Interviewer: The starting design is an antibody Fv against a bacterial BrnT family toxin.

Target: MPLYFFHWTEDIIEHLTLNGVSPDDFETVVMDEASEVTTSRSTGRPVRIGFTDDGRLLLCVFDWIDDQETEIEPRTAYEIHA

Starting design: VH: QVQLQQSGPRLVRPSQTLSLTCAISGDSISNGKYIWSWIRQSPSRGLEWLGRTYYYGPGSNEYAVSVKSRITVNPDTSRNQFTLQLNSVTPEDTALYYCARSSVKGSPGRLDYWGQGTLVTVSS VL: QSALTQPASVSGSPGQSITISCTGTSSDIGRYNYVTWYQQHPDKAPKVLLYYVSIRQSGVSSRFSGSKSGNTASLTISGLQAEDQADYHCSSAESPNSLVFGGGTKLTVL

Folding the sequences together gives this model.
């Protein structure tokens, strides 16, 4: 697994909690090499789509805050239903 | 269940090297999911993070500035353990030493499993 | 030392609420939401109570809650019980690769 540093803020944690997503859920999806790599059509932000440990499919949106792509600023996440 | 079992000497003389071992059961040091740390505790300084090892990728070892010139943390994947070596000890290194685990998720600082602790006295 | 600052001791009676502060700088608590609180009973290793400032570790009572304002994090214990008598420690990221701890707070239940 890649080792990322996640810059969690209180506001973002609260936002994700309202969507039923914990920081652990988000990090699980983003760090999973099996997750789909894409970009947000509306913002161009990096997106990862993958499963939590309890089997939910999440869409996770973040920014890279460094040029080497090792530090992540989470933005939003929510469950996708198939 | 995950268990961290510490071993090593309890008395070390000044100028010598303090060496401790943390053996891991119920987890793998080599699967890249966890970060393995050494922490010490004393009445005067409280808890103090000393350093860590991470098996996967560059930057695998990081050390606290206060001990960086004297410390080495070594993983041993064949024995599923990791060690602390602290060189040139003084009585200020007397402390209760712990090893601990954190997930690469939610790091740093959520140390969720700890060894039993080893009280090391540095005295002549 | 560059440790986070906690009160040395706090006391309260059963049923009361108490709050333990943890003050750092704009380089640690003020910058990162990686505040973790630990409970430590005598002769035992620390146990995680809260992480990411306010998220309770699995199995931890809802009587424990956390918050942060500026450079200060706070642990609040409501409905104080005799079993809560312990040492309490805070920690924060200081950089992507390093941690700092507070000096610890001894909680006495009267």
């Amino acid at each position: 697994m890649p080792l990322y540093f996640f810059h969690w803020t209180e506001d973002i944690i609260e936002h994700l909690t309202l969507n039923g997503v914990s920081p652990d859920d988000f990090e699980t999806v983003v760090m999973d090499e099996a997750s789909e790599v894409t970009t947000s059509r509306s913002t161009g932000r990096p997106v990862r789509i993958g499963f939590t440990d309890d089997g939910r499919l999440l869409l996770c949106v973040f920014d890279w805050i460094d040029d080497q792509e090792t530090e992540i600023e989470p933005r939003t996440a929510y469950e996708i239903h198939a | 269940q995950v268990q961290l079992q510490q071993s090593g000497p309890r008395l070390v003389r000044p100028s010598q090297t303090l060496s401790l071992t943390c053996a891991i059961s119920g987890d793998s040091i080599s699967n890249g999911k966890y970060i393995w740390s050494w922490i010490r505790q004393s009445p005067s300084r409280g808890l103090e993070w000393l350093g860590r090892t991470y098996y996967y990728g560059p930057g695998s070892n990081e050390y606290a500035v206060s001990v960086k010139s004297r410390i080495t943390v070594n993983p041993d994947t064949s024995r599923n353990q990791f060690t602390l070596q602290l060189n040139s000890v003084t009585p200020e290194d007397t402390a209760l030493y712990y090893c601990a685990r954190s997930s690469v998720k939610g790091s740093p600082g959520r140390l969720d499993y700890w060894g039993q602790g080893t009280l090391v006295t540095v005295s002549s | 030392q560059s440790a986070l600052t906690q009160p040395a001791s706090v006391s309260g009676s059963p049923g009361q609420s108490i709050t333990i502060s943890c003050t750092g700088t704009s380089s640690d608590i003020g910058r990162y939401n990686y505040v973790t609180w630990y409970q430590q009973h005598p002769d035992k290793a620390p146990k995680v109570l809260l992480y990411y400032v306010s998220i309770r570790q699995s199995g931890v009572s809802s009587r424990f809650s956390g918050s942060k304002s500026g450079n200060t994090a706070s642990l609040t214990i409501s409905g104080l019980q005799a079993e809560d008598q312990a040492d309490y420690h805070c920690s924060s990221a200081e950089s992507p690769n390093s941690l700092v701890f507070g000096g610890g707070t001894k909680l006495t239940v009267l």

How does it sit?

Designer: All structures and outcomes here are computed, with none measured experimentally. Numbering is sequential along each chain. Heavy CDR3 lies against target Leu3 and Met31, with heavy Lys105 forming salt bridges to target Asp24 and Asp53. The light chain covers target Phe5, Phe6, Trp8, Ile13 and Pro23, largely with tyrosines.

Interviewer: What do heavy p.Arg52Tyr and heavy p.Lys105Tyr do together?

Designer: Predicted binding is about the same, so the start remains the working design. Heavy 52 stays peripheral. Heavy 105 trades its salt bridges and hydrogen bond for broader packing on target Phe6, Glu27, Thr28 and Met31. Salt bridges form elsewhere while other contacts disappear, so gains may offset losses.

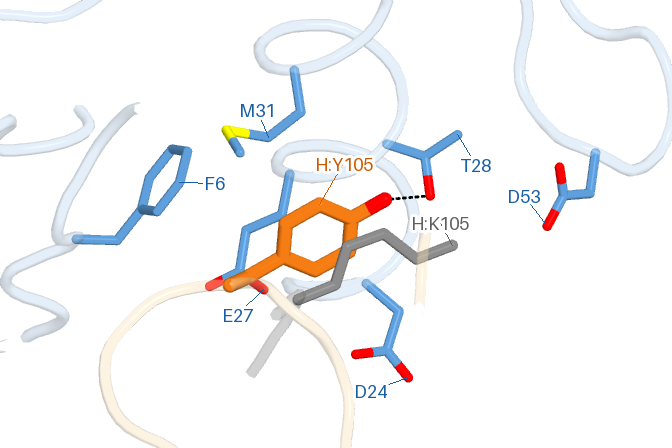
Heavy p.Lys105Tyr, old side chain gray and new orange, with target Phe6, Asp24, Glu27, Thr28, Met31 and Asp53 in blue. Here and below, any dashes link polar atoms that lie close in one sampled model; only those that persist from model to model count as bonds in the text.

Interviewer: And light p.Asn33Met?

Designer: It is expected to help, and joins the working design. In this CDR1 position, asparagine touches target Trp8 and Thr9. The longer, nonpolar methionine also reaches target Glu10 and Ile13, plausibly burying more surface.

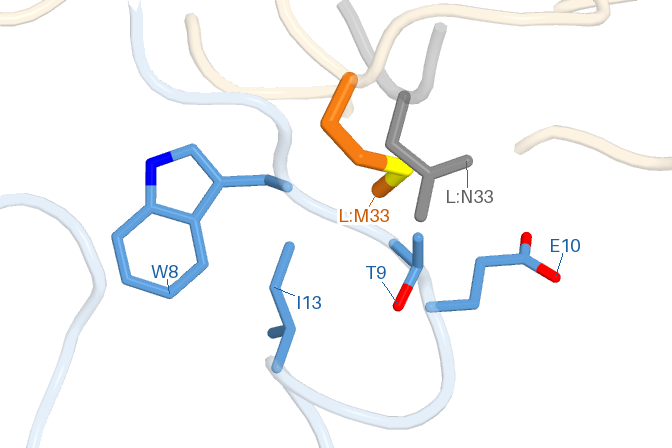
Light p.Asn33Met with target Trp8, Thr9, Glu10 and Ile13.

Interviewer: What about heavy p.Arg52Leu with light p.Ser95Thr?

Designer: The pair is predicted to weaken binding and is dropped. Heavy 52 loses its marginal contact with target Leu3, while light 95 still only grazes target Phe5. The cost may be indirect: heavy Ile35 stops packing against target Leu3, and heavy Pro108 against target Phe5.

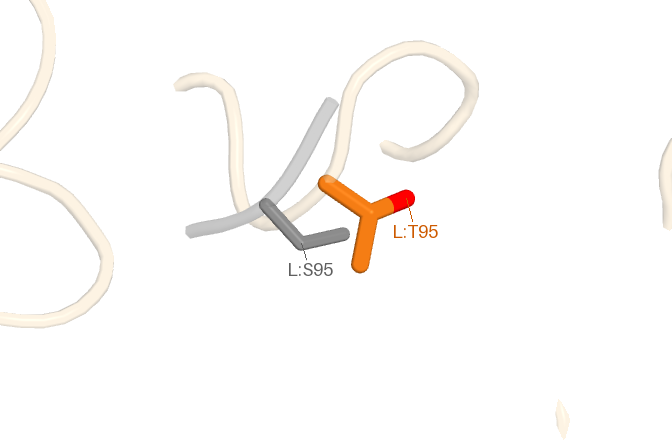
Light p.Ser95Thr, with no target residue near enough to draw.

Interviewer: How does heavy p.Val104Tyr fare with light p.Met33Arg?

Designer: This variant is expected to hurt greatly. Heavy Val104 normally sits against target Leu3 and Met31, and light Met33 against the target's Trp8 patch. With both replaced, the binder cannot be placed reliably, so no new contacts explain the result or single out either mutation.

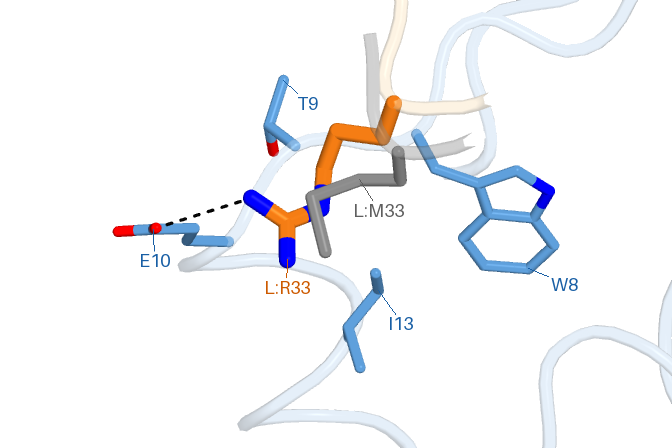
Light p.Met33Arg with target Trp8, Thr9, Glu10 and Ile13.

Interviewer: What happens with light p.Ser95Tyr?

Designer: Binding is predicted to weaken. Where serine grazes target Phe5, this CDR3 tyrosine reaches target Glu71, and light CDR1 picks up target His7. However, light Tyr34 and light Pro96 both lose their packing on target Phe5, which seems to matter more.

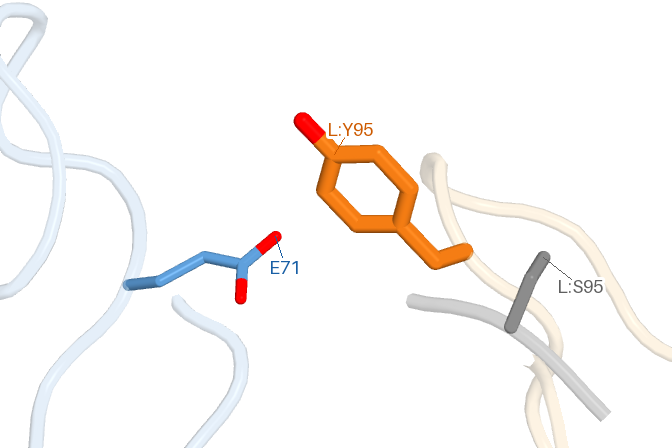
Light p.Ser95Tyr beside target Glu71.

Interviewer: And next door, light p.Pro96Tyr?

Designer: That is also expected to hurt. Tyrosine keeps proline's contact with target Phe5 and adds target Leu3, but heavy Ile35 loses its own contact with that leucine. Proline's rigidity may support the loop, though the contacts don't establish this.

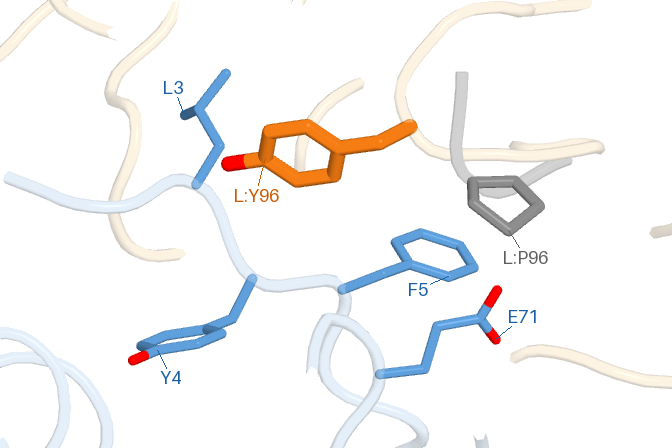
Light p.Pro96Tyr among target Leu3, Tyr4, Phe5 and Glu71.

Interviewer: What does heavy p.Ser107Arg do?

Designer: It is predicted to strengthen binding greatly, and is carried forward. Serine in this CDR3 position only brushes target Phe5. Arginine lies along target Leu3 and hydrogen bonds to the backbone of target Leu3 and Tyr4. Its long stem and several hydrogen bond donors probably suit this accessible backbone. Light Tyr52 also gains a hydrogen bond to target Asp24.

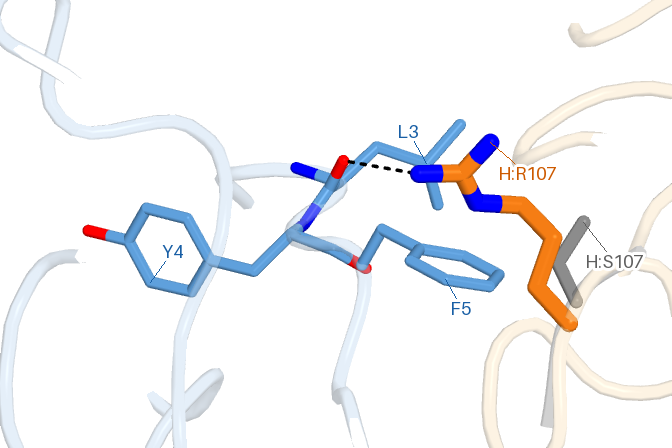
Heavy p.Ser107Arg with target Leu3, Tyr4 and Phe5.

Interviewer: How about heavy p.Ile35Leu with light p.Ile55Phe?

Designer: Together they are expected to help, and both enter the working design. Heavy 35, in CDR1, loses a faint contact with target Leu3. Light 55, in CDR2, keeps target Pro23 and now reaches target Ile13. A ring spanning two nonpolar residues is a plausible explanation, but neither mutation is assessed alone.

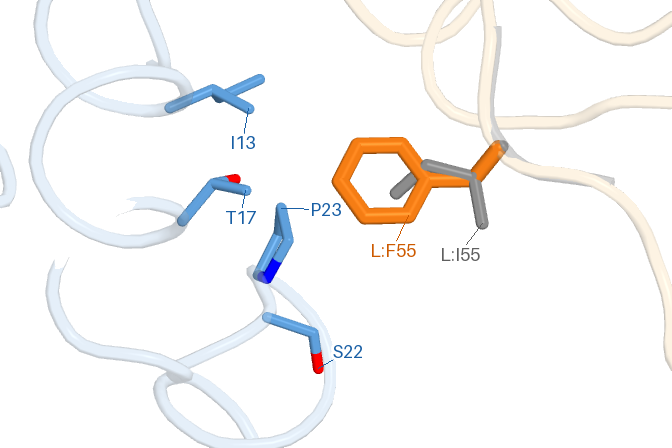
Light p.Ile55Phe with target Ile13, Thr17, Ser22 and Pro23.

Interviewer: What comes of light p.Met33Lys?

Designer: The prediction is weaker binding, so methionine stays. Lysine retains target Trp8 and Ile13 and forms a salt bridge with target Glu10, but loses target Thr9. The ion pair may not repay the cost of putting charge beside a nonpolar patch.

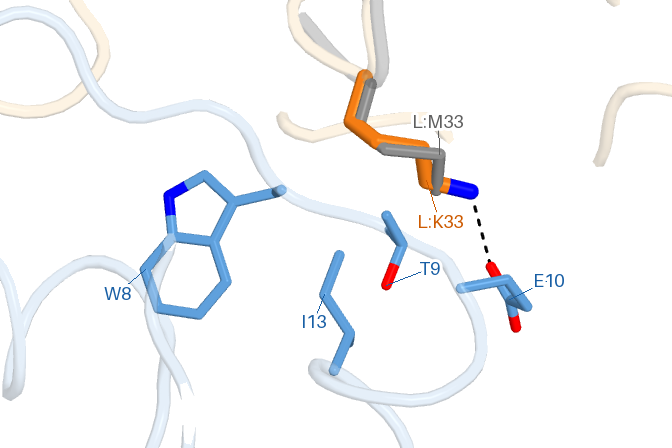
Light p.Met33Lys with target Trp8, Thr9, Glu10 and Ile13.

Interviewer: And heavy p.Arg107Ile combined with light p.Tyr34Met?

Designer: The combination is expected to hurt. Isoleucine packs along target Leu3, Tyr4 and Phe5, but one backbone-to-backbone hydrogen bond replaces arginine's bonds. Light Tyr34 covers target Phe5, Phe6 and Trp8 and hydrogen bonds to the target's Phe6 backbone and Glu27, whereas methionine makes no lasting contact. Losing that tyrosine looks costly, although the two effects cannot be separated.

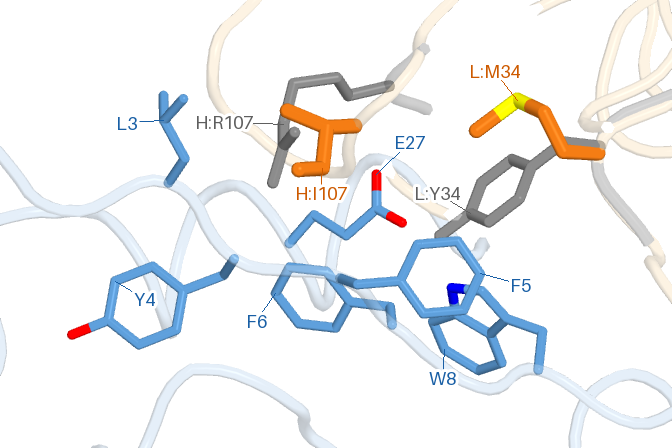
Heavy p.Arg107Ile and light p.Tyr34Met with target Leu3, Tyr4, Phe5, Phe6, Trp8 and Glu27.

Interviewer: What about heavy p.Tyr54Phe?

Designer: Little change is predicted, and the working design keeps tyrosine. Either ring in this CDR2 position rests against target Leu3, suggesting that the hydroxyl is dispensable here. Heavy Val104 loses contact with target Met31 at no evident cost.

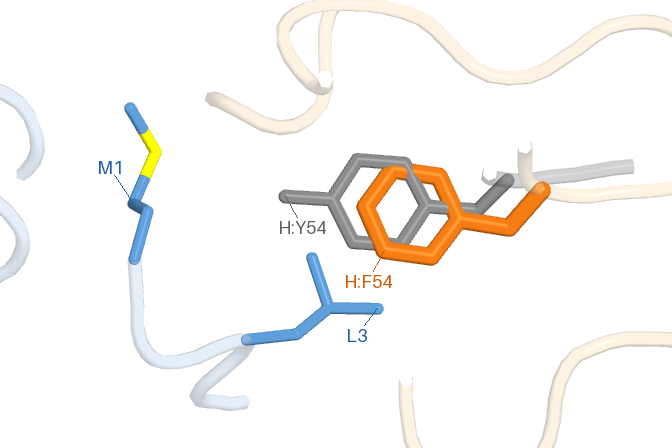
Heavy p.Tyr54Phe beside target Met1 and Leu3.

Interviewer: How do heavy p.Asp112Glu and light p.Met33Asn fare?

Designer: Expected binding stays about level, and neither is kept. Heavy 112 has no stable target contact with either acid. Light 33 exchanges methionine's broad packing for a hydrogen bond to the backbone of target Trp8. That bond may compensate, or the heavy mutation may act indirectly, so methionine's earlier advantage appears to depend on context.

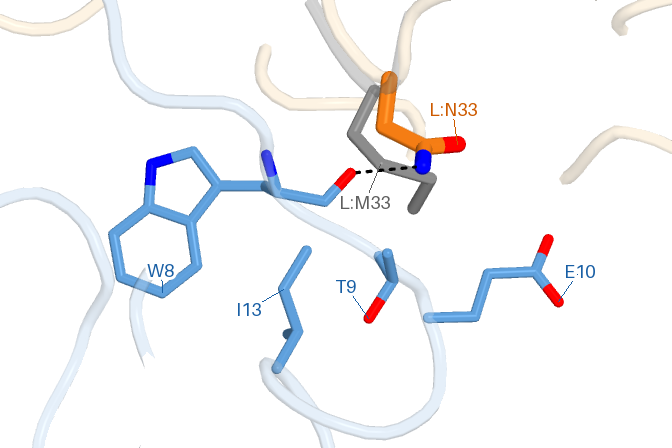
Light p.Met33Asn with target Trp8, Thr9, Glu10 and Ile13.

Interviewer: And if light p.Met33Asn comes with heavy p.Arg107His?

Designer: Then binding is predicted to weaken sharply. Light 33 makes the same exchange, while histidine keeps packing on target Leu3 but lacks arginine's backbone hydrogen bonds. Comparison with the previous variant points toward heavy 107, though the mutations could compound each other.

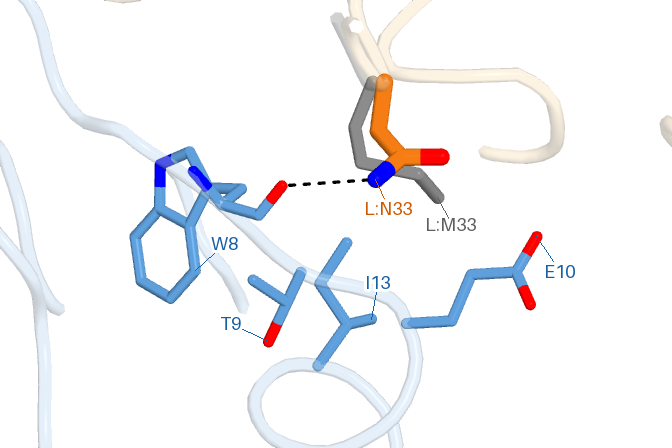
Light p.Met33Asn in this variant, with target Trp8, Thr9, Glu10 and Ile13.

Interviewer: What do heavy p.Gly32Lys and light p.Phe55Leu do?

Designer: They are expected to hurt. Heavy 32, in CDR1, goes from skimming target Met1 to a salt bridge with target Glu33. Light Leu55 holds target Pro23 but no longer reaches target Ile13, and target Asp24 swaps a hydrogen bond with light Tyr52 for a salt bridge with heavy Lys105. The added ion pairs apparently fail to cover the losses.

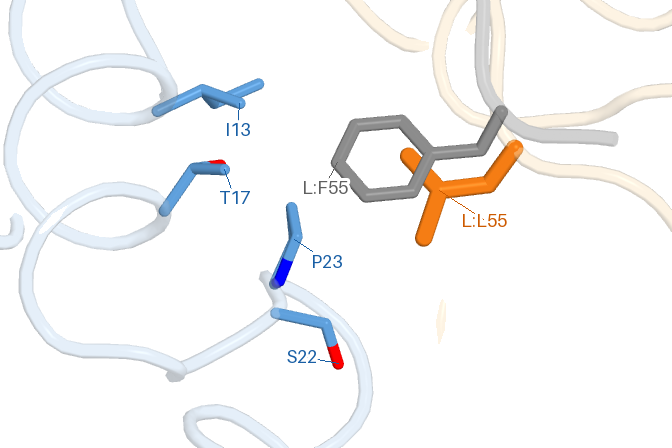
Light p.Phe55Leu with target Ile13, Thr17, Ser22 and Pro23.

Interviewer: How about heavy p.Val104Asp?

Designer: It is predicted to weaken binding. Valine's packing on target Leu3 and Met31 gives way to a negative charge near target Asp24, probably a repulsive pairing. Its neighbors suffer too: heavy Lys105 loses its bonds to target Thr28 and Asp53, and heavy Arg107 its bond to the target's Leu3 backbone.

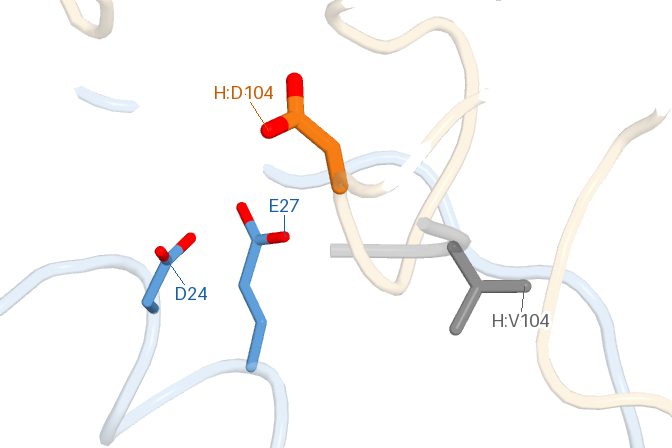
Heavy p.Val104Asp near target Asp24 and Glu27, with the old binder laid onto the new pose.

Interviewer: And heavy p.Arg107Phe?

Designer: This mutation is expected to hurt, so arginine stays. Phenylalanine still touches target Leu3, but its ring cannot supply arginine's hydrogen bonds. Despite new heavy chain packing nearby, light Tyr34 and light Tyr52 also lose their bonds to target Glu27 and Asp24, respectively. Packing alone seems insufficient at heavy 107, consistent with the isoleucine and histidine variants.

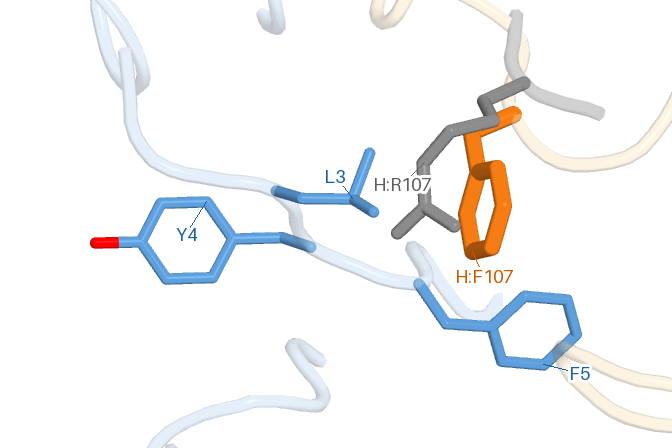
Heavy p.Arg107Phe with target Leu3, Tyr4 and Phe5.

Interviewer: Which design ranks highest overall?

Designer: The one carrying heavy p.Ile35Leu, heavy p.Ser107Arg, light p.Asn33Met and light p.Ile55Phe. It is predicted to bind far more strongly than the start, and its interface is modelled with confidence.

Final design: VH: QVQLQQSGPRLVRPSQTLSLTCAISGDSISNGKYLWSWIRQSPSRGLEWLGRTYYYGPGSNEYAVSVKSRITVNPDTSRNQFTLQLNSVTPEDTALYYCARSSVKGRPGRLDYWGQGTLVTVSS VL: QSALTQPASVSGSPGQSITISCTGTSSDIGRYMYVTWYQQHPDKAPKVLLYYVSFRQSGVSSRFSGSKSGNTASLTISGLQAEDQADYHCSSAESPNSLVFGGGTKLTVL

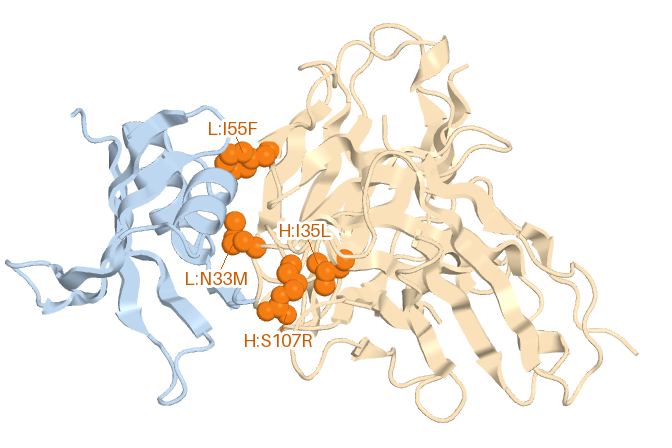
The whole final complex, target pale blue and binder pale orange, with side chains that differ from the start as orange spheres.

Interviewer: So what does this target want from a binder?

Designer: The predictions favor nonpolar packing secured by hydrogen bonds. In the heavy chain, that means arginine at 107 to reach the backbone of target Leu3 and Tyr4, a compact nonpolar residue at 104 against target Leu3 and Met31, and either tyrosine or phenylalanine at 54. Heavy Lys105 and heavy Arg110 pair with target Asp53 and Asp24, although tyrosine at heavy 105 is tolerated in a double variant.

In the light chain, they favor Tyr34 on the target's aromatic stretch, Pro96 against target Phe5, and Tyr52 bonding to target Asp24 and Glu27. Light 55 seems best as a ring spanning target Ile13 and Pro23, on evidence from paired mutations. Methionine suits light 33, though asparagine matches it in one setting.

They argue against an acid at heavy 104, positive charge at light 33, bulky rings at light 95 or 96, and giving up established packing for an extra salt bridge.